# Antibody mutations against a DUF4156 domain-containing protein

The target is a DUF4156 domain-containing protein from unclassified Betaproteobacteria.

Target sequence: MYKVIPAVCLLLLSACAEPARTADSVRITFRSPGEFCEGTGRSIAIERYNMKSKGGALKEALERNNGVPVIDAITRAVYGSESKSETQAAAVGTKACLNYFRGR

Starting antibody Fv, numbered sequentially along each chain: VH: EVQLQQSGPELVKPGASVKISCKASGYYLIFFLMNWVKQSHGKNLEWIGLIFLFNGRKRYNQKFKGKATLTVDKSSRTAYMELLSLTSEDSAVYYCARDTLFNYYLQVWGAGTTVTVSS VL: DIQMTQTTSSLSASLGDRVTISCRASQDVRSYLHWYQQKPDGTVNLLIFYSDKLHSGVPSRFSGSGSGTDYSLTISNLEQEDIATYFCQQDKTGTLTFGGGTKLEIK

A model of the two together, with the target as the first chain:
């Protein structure tokens, strides 16, 4: 499965693709999937929940992700959930994000 | 503080090409999209397209396919737009602007690059 | 494509006035509607996102409203620094289109 093993390393580029080695990129390297998922991933989950709440279709939300698989995973989880608040959606999305990186 | 630094003004001949740049500085988001917007003198803002700086994936406004080419150099955090086969209708100010977390509202804008196509 | 119309291209008002700038979409944009301020020097700033949400650092005298096809930007207690051109923008379909802009002048 390309997307999990080699793509995760390349998609997190910060550890594998040199970003951790340049002065400008070292501080921008995520230390773990947890750091990414609890920050950026969580924020995306909230935004996709708000899109769903405004009547946005899943297809429209996926188009906004520009083919980034972990963002698709977050989006599908939020749209498939019964979340009734930003907090609930954030938890759902963060869990989906962590599962993505655990070799799903 | 995020800033977008655009290359300086360009004076070019009809039929030529021009390549302008937009460098992100100040802070790093691995999942932001660089958008390009045209503002013609006395005309509306027109979205040209976007490029994902992380992996170079692109989306174009259909109107600008064949006119504009978007590229990125990840090591320098610089996005480029090349305009091909220039005519006087391409004379405009071109902005780069980035979204916030894939939501397509443009939180940070460059100062603009003026392209003048002399006839 | 969704067309965005700002029928008022230029607006003149006095300091302290309340002004409203309108934006109409050719189809329902479900509040995927944002407002920008372009200063005379060309500087562009985000003011309002998702119809009515104030961007961080924007003065509270700015507000947005509307739904469906009809949206408005309101500036209460107009100040000299508000001289600018104001643009609306939709992103409902993942392609961005802008209104024609409304130039605000202080008389």
């Amino acid at each position: 499965m390309y997307k999990v093993i080699p793509a995760v390393c390349l998609l997190l580029l910060s550890a594998c693709a040199e970003p951790a080695r340049t002065a400008d990129s070292v501080r921008i390297t995520f230390r773990s999937p947890g750091e990414f998922c609890e920050g950026t991933g969580r924020s995306i989950a909230i935004e996709r929940y708000n899109m769903k709440s405004k009547g946005g279709a899943l297809k429209e939300a996926l188009e906004r992700n520009n083919g980034v698989p972990v963002i698709d995973a977050i989006t599908r989880a939020v749209y498939g959930s019964e979340s009734k608040s930003e907090t609930q959606a954030a938890a759902v999305g963060t869990k989906a994000c962590l599962n993505y990186f655990r070799g799903r | 503080e995020v800033q977008l630094q655009q290359s300086g003004p360009e004076l070019v001949k009809p039929g030529a090409s021009v390549k302008i740049s937009c460098k992100a500085s100040g802070y790093y988001l691995i999942f932001f999209l660089m958008n390009w917007v045209k503002q013609s003198h006395g005309k509306n803002l027109e979205w040209i397209g976007l490029i994902f700086l992380f992996n170079g994936r692109k989306r174009y406004n259909q109107k600008f396919k064949g006119k504009a080419t978007l590229t990125v150099d990840k090591s320098s955090r610089t996005a480029y737009m090349e305009l091909l086969s220039l005519t006087s209708e391409d004379s405009a100010v071109y902005y780069c602007a980035r979204d916030t977390l894939f939501n397509y509202y443009l939180q940070v804008w460059g100062a603009g690059t003026t392209v003048t196509v002399s006839s | 494509d969704i067309q965005m119309t700002q029928t008022t291209s230029s607006l003149s008002a006095s300091l302290g006035d309340r002004v409203t700038i309108s934006c109409r979409a050719s189809q329902d944009v479900r509040s995927y509607l944002h407002w920008y301020q372009q200063k005379p020097d060309g500087t562009v700033n985000l003011l309002i996102f998702y119809s009515d949400k104030l961007h961080s650092g924007v003065p509270s005298r700015f507000s947005g409203s509307g739904s469906g096809t009809d949206y408005s930007l309101t500036i209460s207690n107009l100040e000299q620094e508000d001289i600018a051109t104001y643009f609306c923008q939709q992103d409902k379909t993942g392609t961005l289109t802008f209104g024609g802009g409304t130039k605000l002048e202080i008389k």

All structures and outcomes below are computed predictions that have not been tested in experiments.

## 1. Heavy-chain arginine 57 to lysine

Heavy-chain Arg57, in CDR-H2, rests against target Asn66 and hydrogen-bonds to its backbone. With lysine here, the mutant ranks level with the starting design, which is kept. Lys57 still touches Asn66 in a shifted pose, but the hydrogen bond is gone, as is one from light-chain Tyr50 to target Glu47. Another long, positive side chain appears sufficient.

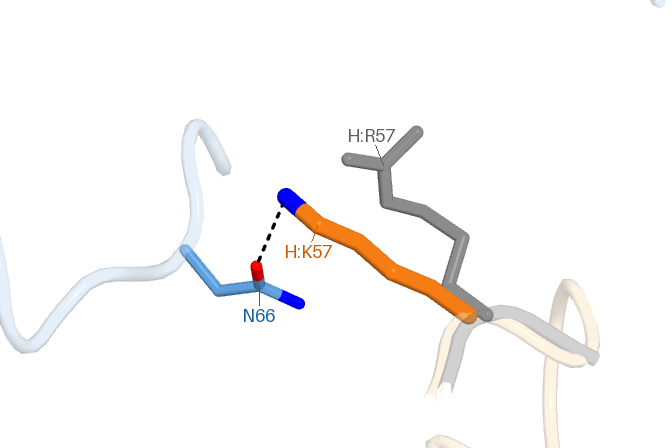
Heavy-chain arginine 57 to lysine beside target Asn66, with the old binder overlaid on the new pose, the old side chain gray, the new one orange and target residues blue. Dashes in these pictures mark polar contacts in a single prediction; the description keeps to bonds found in a majority of the models.

## 2. Heavy-chain asparagine 103 to aspartate

In CDR-H3, Asn103 lies against target Glu47 and hydrogen-bonds to target Arg48. The aspartate mutant is a poorer predicted binder than the starting design. It cannot be placed reliably on the target, perhaps because the new negative charge repels Glu47.

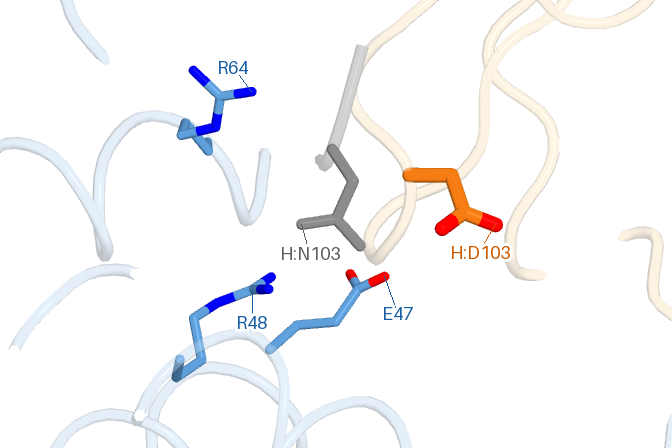
Heavy-chain asparagine 103 to aspartate, with target Glu47, Arg48 and Arg64.

## 3. Light-chain lysine 92 to histidine

Lys92 of CDR-L3 only grazes target Arg64. Computed binding is essentially unchanged with histidine, and the starting design stays. His92 brushes target Glu60 and Arg64. Heavy-chain Tyr105 gains a hydrogen bond to target Glu47 while heavy-chain Tyr104 loses one to the Arg64 backbone, changes that may offset each other.

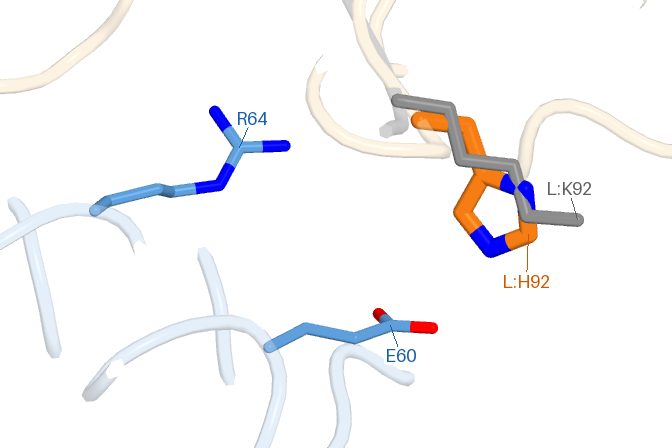
Light-chain lysine 92 to histidine, with target Glu60 and Arg64.

## 4. Light-chain arginine 30 to lysine, serine 31 to asparagine and tyrosine 32 to phenylalanine

In CDR-L1, Arg30 contacts target Gly55 and forms a salt bridge with Glu60, while Ser31 grazes target Lys54. Tyr32 lies against target Met51 and hydrogen-bonds to its backbone. The triple mutant ranks below the starting design, and its pose is uncertain. Losing the tyrosine hydroxyl or altering the salt bridge could be responsible, but the mutations cannot be separated.

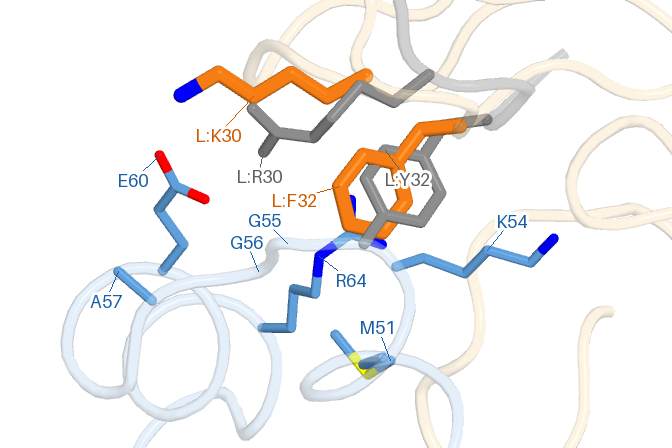
Light-chain tyrosine 32 to phenylalanine and arginine 30 to lysine, with nearby target residues including Met51, Gly55 and Glu60.

## 5. Heavy-chain tyrosine 28 to methionine

Tyr28 of CDR-H1 makes marginal contact with target Ile28. The methionine mutant ties with the starting design and is not adopted. The pose moves and Met28 finds no lasting partner, suggesting that the original contact contributes little.

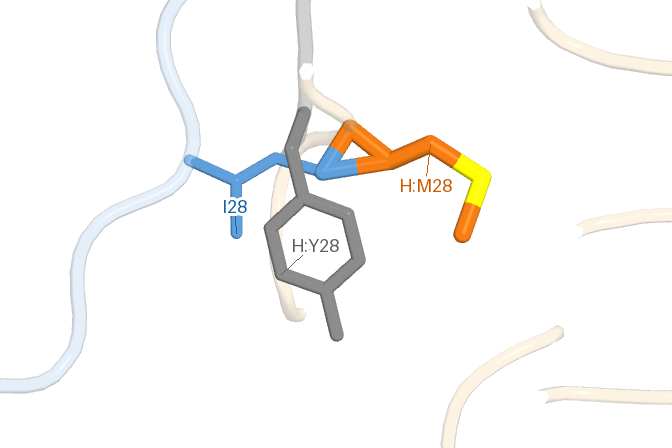
Heavy-chain tyrosine 28 to methionine near target Ile28, with the old binder overlaid on the new pose.

## 6. Heavy-chain phenylalanine 102 to asparagine

Phe102 of CDR-H3 sits against target Ile44 and Ile71. With asparagine, computed binding goes down from the starting design, and no dependable pose emerges. A small polar amide is probably a poor substitute for an aromatic ring on this hydrophobic surface.

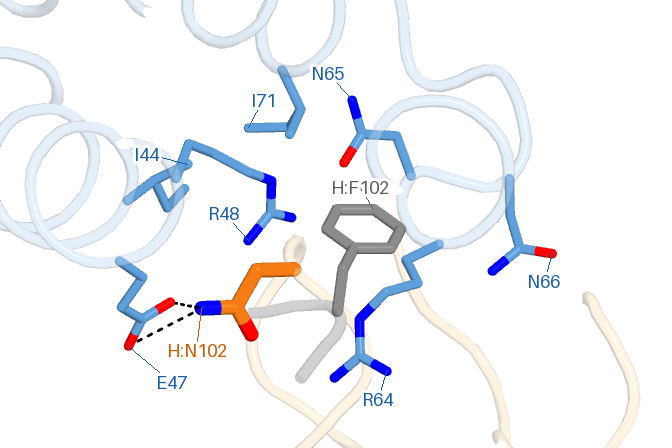
Heavy-chain phenylalanine 102 to asparagine, with surrounding target residues including Ile44 and Ile71.

## 7. Heavy-chain asparagine 103 to glutamine

This mutation lengthens the CDR-H3 side chain that contacts target Glu47 and Arg48. The mutant ranks about the same as the starting design, which is retained. In a shifted pose, Gln103 hydrogen-bonds to target Ser43 instead, and heavy-chain Phe31 picks up target Phe30. One set of contacts seems to be traded for an equivalent one.

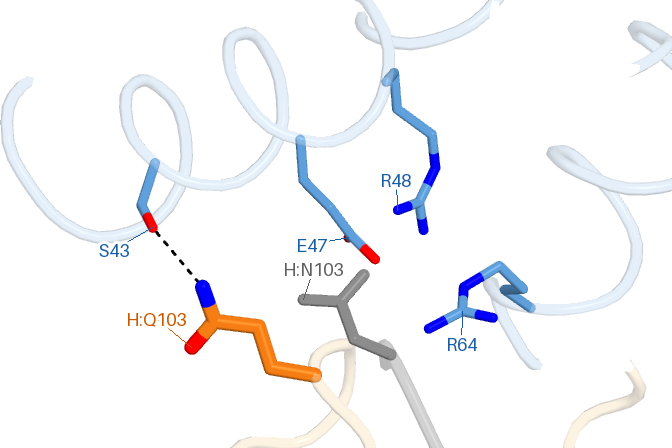
Heavy-chain asparagine 103 to glutamine, with target Ser43, Glu47, Arg48 and Arg64.

## 8. Heavy-chain phenylalanine 31 to leucine, phenylalanine 54 to tyrosine and tyrosine 104 to tryptophan

Phe31 of CDR-H1 touches target Phe36, and Phe54 of CDR-H2 touches target Leu13. Tyr104 of CDR-H3 lies against target Arg64 and hydrogen-bonds to its backbone and to Asn66. The triple mutant is a better predicted binder than the starting design and becomes the best design so far.

Leu31 keeps Phe36, Tyr54 reaches Val26 as well as Leu13, and Trp104 stays against Arg64 without either hydrogen bond. As the pose shifts, heavy-chain Phe52 adds target Asn66, light-chain Tyr32 adds Arg64, and heavy-chain Tyr105 replaces light-chain Tyr50 in hydrogen-bonding to target Glu47. Broader packing may explain the gain, though no single mutation can be credited.

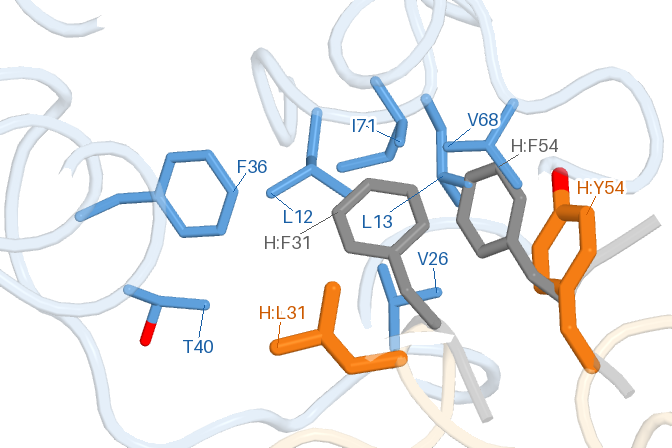
Heavy-chain phenylalanine 54 to tyrosine and phenylalanine 31 to leucine, with nearby target residues including Leu13, Val26 and Phe36.

## 9. Light-chain arginine 30 to asparagine

Arg30 links CDR-L1 to target Gly55 and, through a salt bridge, to Glu60. The asparagine mutant is inferior by the score to the best design so far. Asn30 only skims target Lys54, Gly55 and Gly56, probably lacking the reach and charge that Glu60 favors. Light-chain Lys92 takes over the salt bridge but apparently does not compensate.

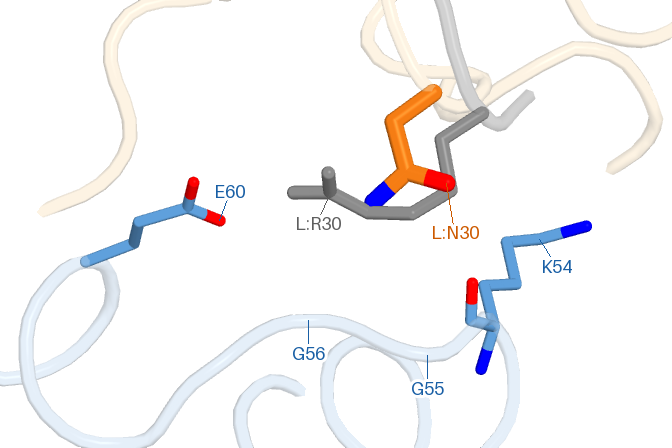
Light-chain arginine 30 to asparagine, with target Lys54, Gly55, Gly56 and Glu60.

## 10. Heavy-chain leucine 29 to histidine

Leu29 of CDR-H1 has no consistent contact with the target. With histidine, the mutant ranks lower than the best design so far, and its placement is unreliable. The contacts do not explain this, although the leucine may support the shape of the loop.

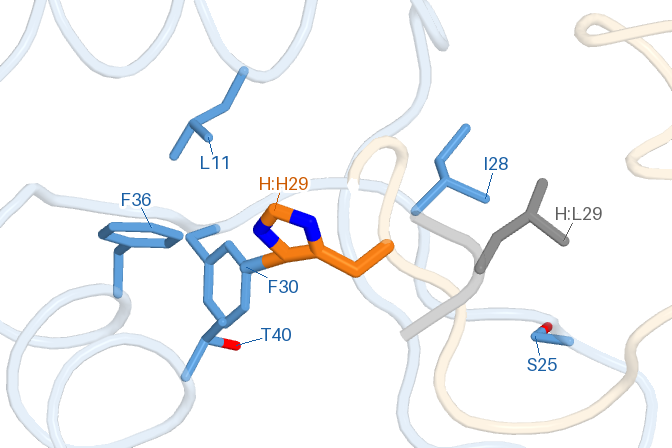
Heavy-chain leucine 29 to histidine, with nearby target residues including Leu11, Ile28, Phe30 and Phe36.

## 11. Heavy-chain tyrosine 27 to leucine

In the best design so far, Tyr27 of CDR-H1 rests on target Thr29. Computed binding goes down with leucine. Leu27 holds no stable target contact, and light-chain Tyr32 leaves target Arg64, although heavy-chain Thr100 gains a hydrogen bond to target Glu47. The shorter side chain may fail to reach Thr29.

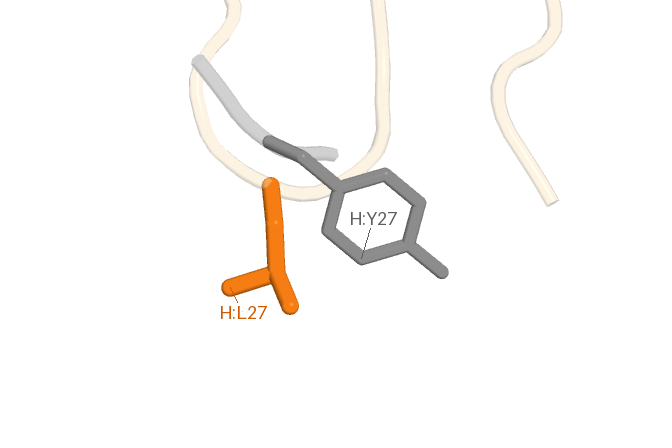
Heavy-chain tyrosine 27 to leucine, with the old binder overlaid on the new pose and no target residue close enough to draw.

## 12. Light-chain lysine 92 to tyrosine

Lys92 of CDR-L3 still has only a glancing contact with target Arg64. The tyrosine mutant ranks far below the best design so far and yields no trustworthy pose. So slight a contact does not explain the drop. Since histidine is tolerated in the starting design, the larger ring may crowd the region around Arg64.

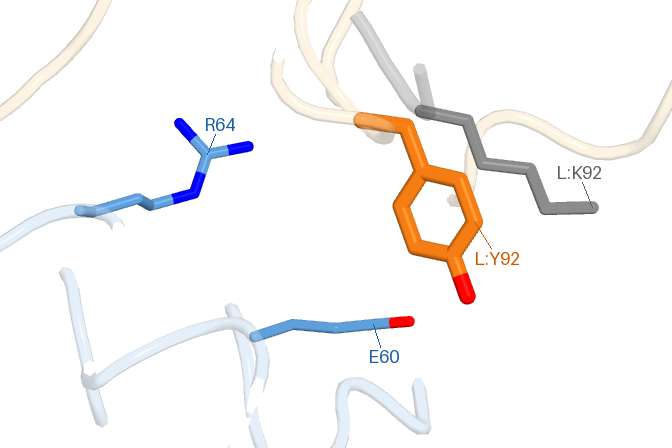
Light-chain lysine 92 to tyrosine, with target Glu60 and Arg64.

## 13. Heavy-chain phenylalanine 52 to asparagine and asparagine 103 to leucine, with light-chain tyrosine 32 to aspartate

Heavy-chain Phe52, in CDR-H2, contacts target Asn66 and Val68, and heavy-chain Asn103 hydrogen-bonds to target Glu47 and Arg48. Light-chain Tyr32 lies against target Met51 and Arg64. Together, the mutations give a poorer predicted binder than the best design so far.

In a shifted pose, Asn52 hydrogen-bonds to Asn66, Leu103 touches Glu47 and bonds through its backbone to Arg64, and Asp32 forms salt bridges with target Lys54 and Arg64. Among other changes, heavy-chain Tyr105 loses its bond to Glu47. The new polar contacts may not repay the loss of two aromatic rings, but the individual effects are unresolved.

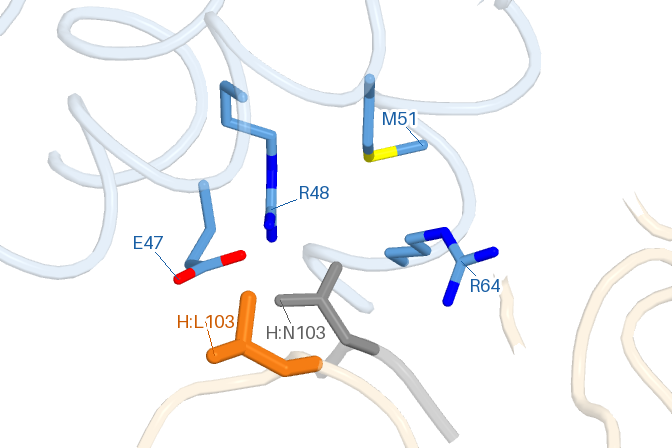
Heavy-chain asparagine 103 to leucine, with target Glu47, Arg48, Met51 and Arg64.

## 14. Heavy-chain tyrosine 54 to aspartate

Tyr54 of CDR-H2 covers target Leu13 and Val26. With aspartate, computed binding goes down sharply from the best design so far, and the pose is uncertain. Placing a charge against these nonpolar side chains is likely to be costly.

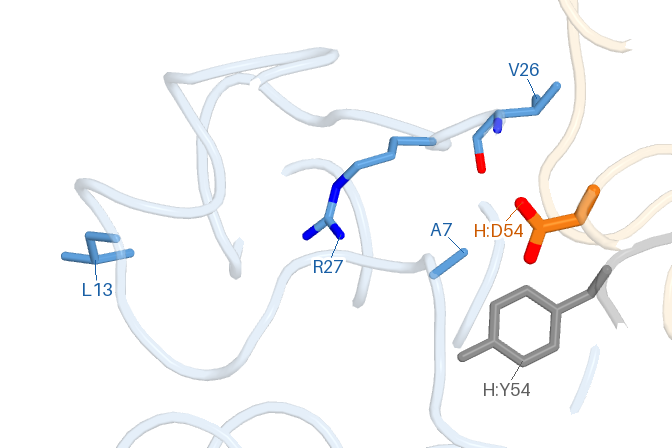
Heavy-chain tyrosine 54 to aspartate, with target Ala7, Leu13, Val26 and Arg27.

## 15. Heavy-chain tyrosine 54 to valine

The same tyrosine, against target Leu13 and Val26, now becomes a small hydrophobic residue. The mutant ranks level with the best design so far and does not replace it. Val54 contacts target Leu10 instead, and light-chain Tyr32 loses target Arg64. Taken with the aspartate result, this suggests that hydrophobic character matters more here than a ring.

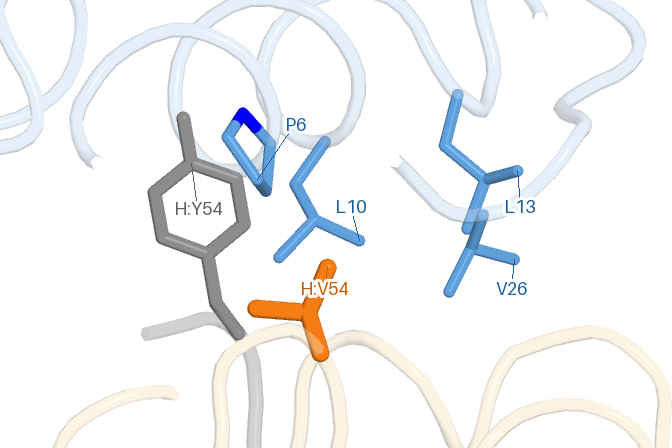
Heavy-chain tyrosine 54 to valine, with target Pro6, Leu10, Leu13 and Val26.

## 16. Heavy-chain asparagine 103 to serine

Asn103 of CDR-H3 presses against target Glu47 and hydrogen-bonds to both it and Arg48. The serine mutant is far superior by the score and becomes the best design so far.

Ser103 still touches Glu47 but makes neither hydrogen bond. Heavy-chain Tyr105 now also packs against Glu47, and light-chain Tyr50 and Tyr32 regain their hydrogen bonds to Glu47 and the target Met51 backbone, respectively. A small, neutral side chain may let these tyrosines settle against the target helix. That would fit the lack of gain with glutamine, aspartate or the leucine-containing triple mutant.

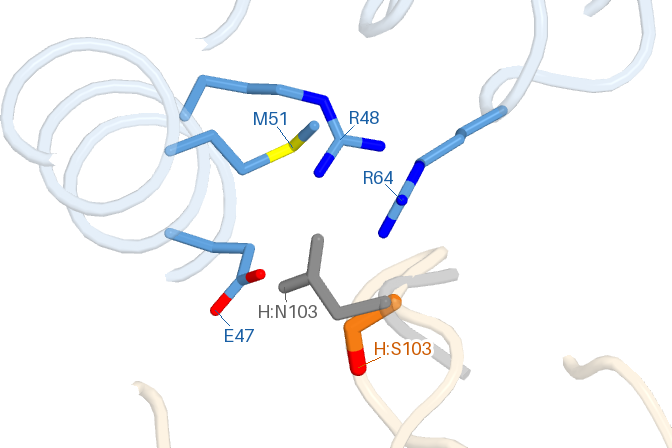
Heavy-chain asparagine 103 to serine, with target Glu47, Arg48, Met51 and Arg64.

## 17. Heavy-chain leucine 101 to phenylalanine

In the serine mutant, Leu101 of CDR-H3 contacts target Ser43 and Ile44. With phenylalanine, the mutant ranks higher and is carried forward.

Phe101 spans target Thr40, Ser43, Ile44 and Glu47, and its backbone hydrogen-bonds to Arg48 in place of the heavy-chain Phe102 backbone. The pose shifts, with Phe102 gaining target Arg64 and Asn66, and heavy-chain Ile30 replacing Phe52 on target Val68. The larger ring probably helps by covering more of the helix face.

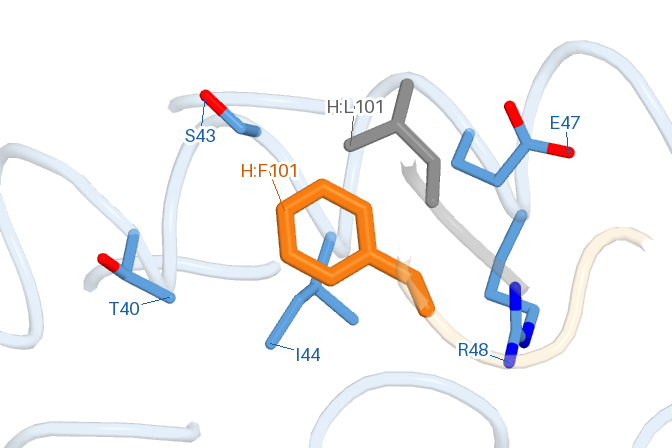
Heavy-chain leucine 101 to phenylalanine, with target Thr40, Ser43, Ile44, Glu47 and Arg48.

## Final design and target preferences

Mutant 17 is the best design overall. It ranks far above the start, and its interface is predicted with confidence. It carries heavy-chain Leu31, Tyr54, Phe101, Ser103 and Trp104, with the light chain unchanged.

Final sequence: VH: EVQLQQSGPELVKPGASVKISCKASGYYLILFLMNWVKQSHGKNLEWIGLIFLYNGRKRYNQKFKGKATLTVDKSSRTAYMELLSLTSEDSAVYYCARDTFFSWYLQVWGAGTTVTVSS VL: DIQMTQTTSSLSASLGDRVTISCRASQDVRSYLHWYQQKPDGTVNLLIFYSDKLHSGVPSRFSGSGSGTDYSLTISNLEQEDIATYFCQQDKTGTLTFGGGTKLEIK

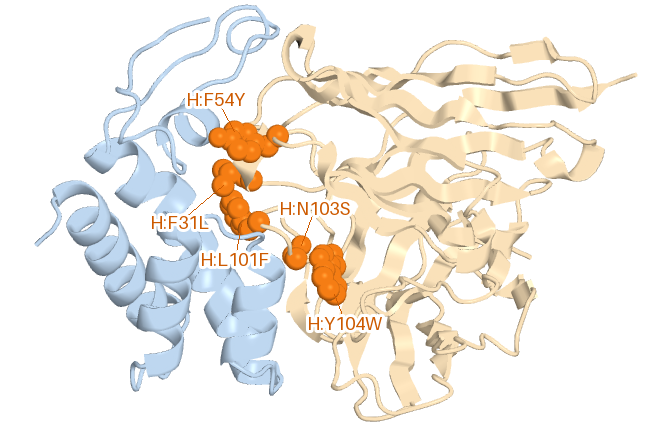
The final complex, with the target pale blue, the binder pale orange and side chains that differ from the start as orange spheres.

The predictions favor an aromatic CDR-H3 around one small, neutral residue. Heavy-chain Phe101 covers the target helix from Thr40 to Glu47, Phe102 meets target Arg64 to Asn66, Val68 and Ile71, and Trp104 lies against Arg64. Serine at position 103 appears to leave room for heavy-chain Tyr105 and light-chain Tyr50 to hydrogen-bond to target Glu47.

On the light chain, the modelled interface pairs Tyr32 with target Met51 and matches opposite charges: Arg30 with target Glu60, Asp52 with Lys54 and Asp91 with Arg64. Of these salt bridges, only the first is probed by mutation.

The predictions disfavor aspartate at heavy-chain 54 or 103, asparagine at heavy-chain 102 or light-chain 30, and tyrosine at light-chain 92. They also favor keeping heavy-chain Tyr27 and Leu29 and a hydrophobic residue at heavy-chain 54, although none of these is among the main contacts of the final pose.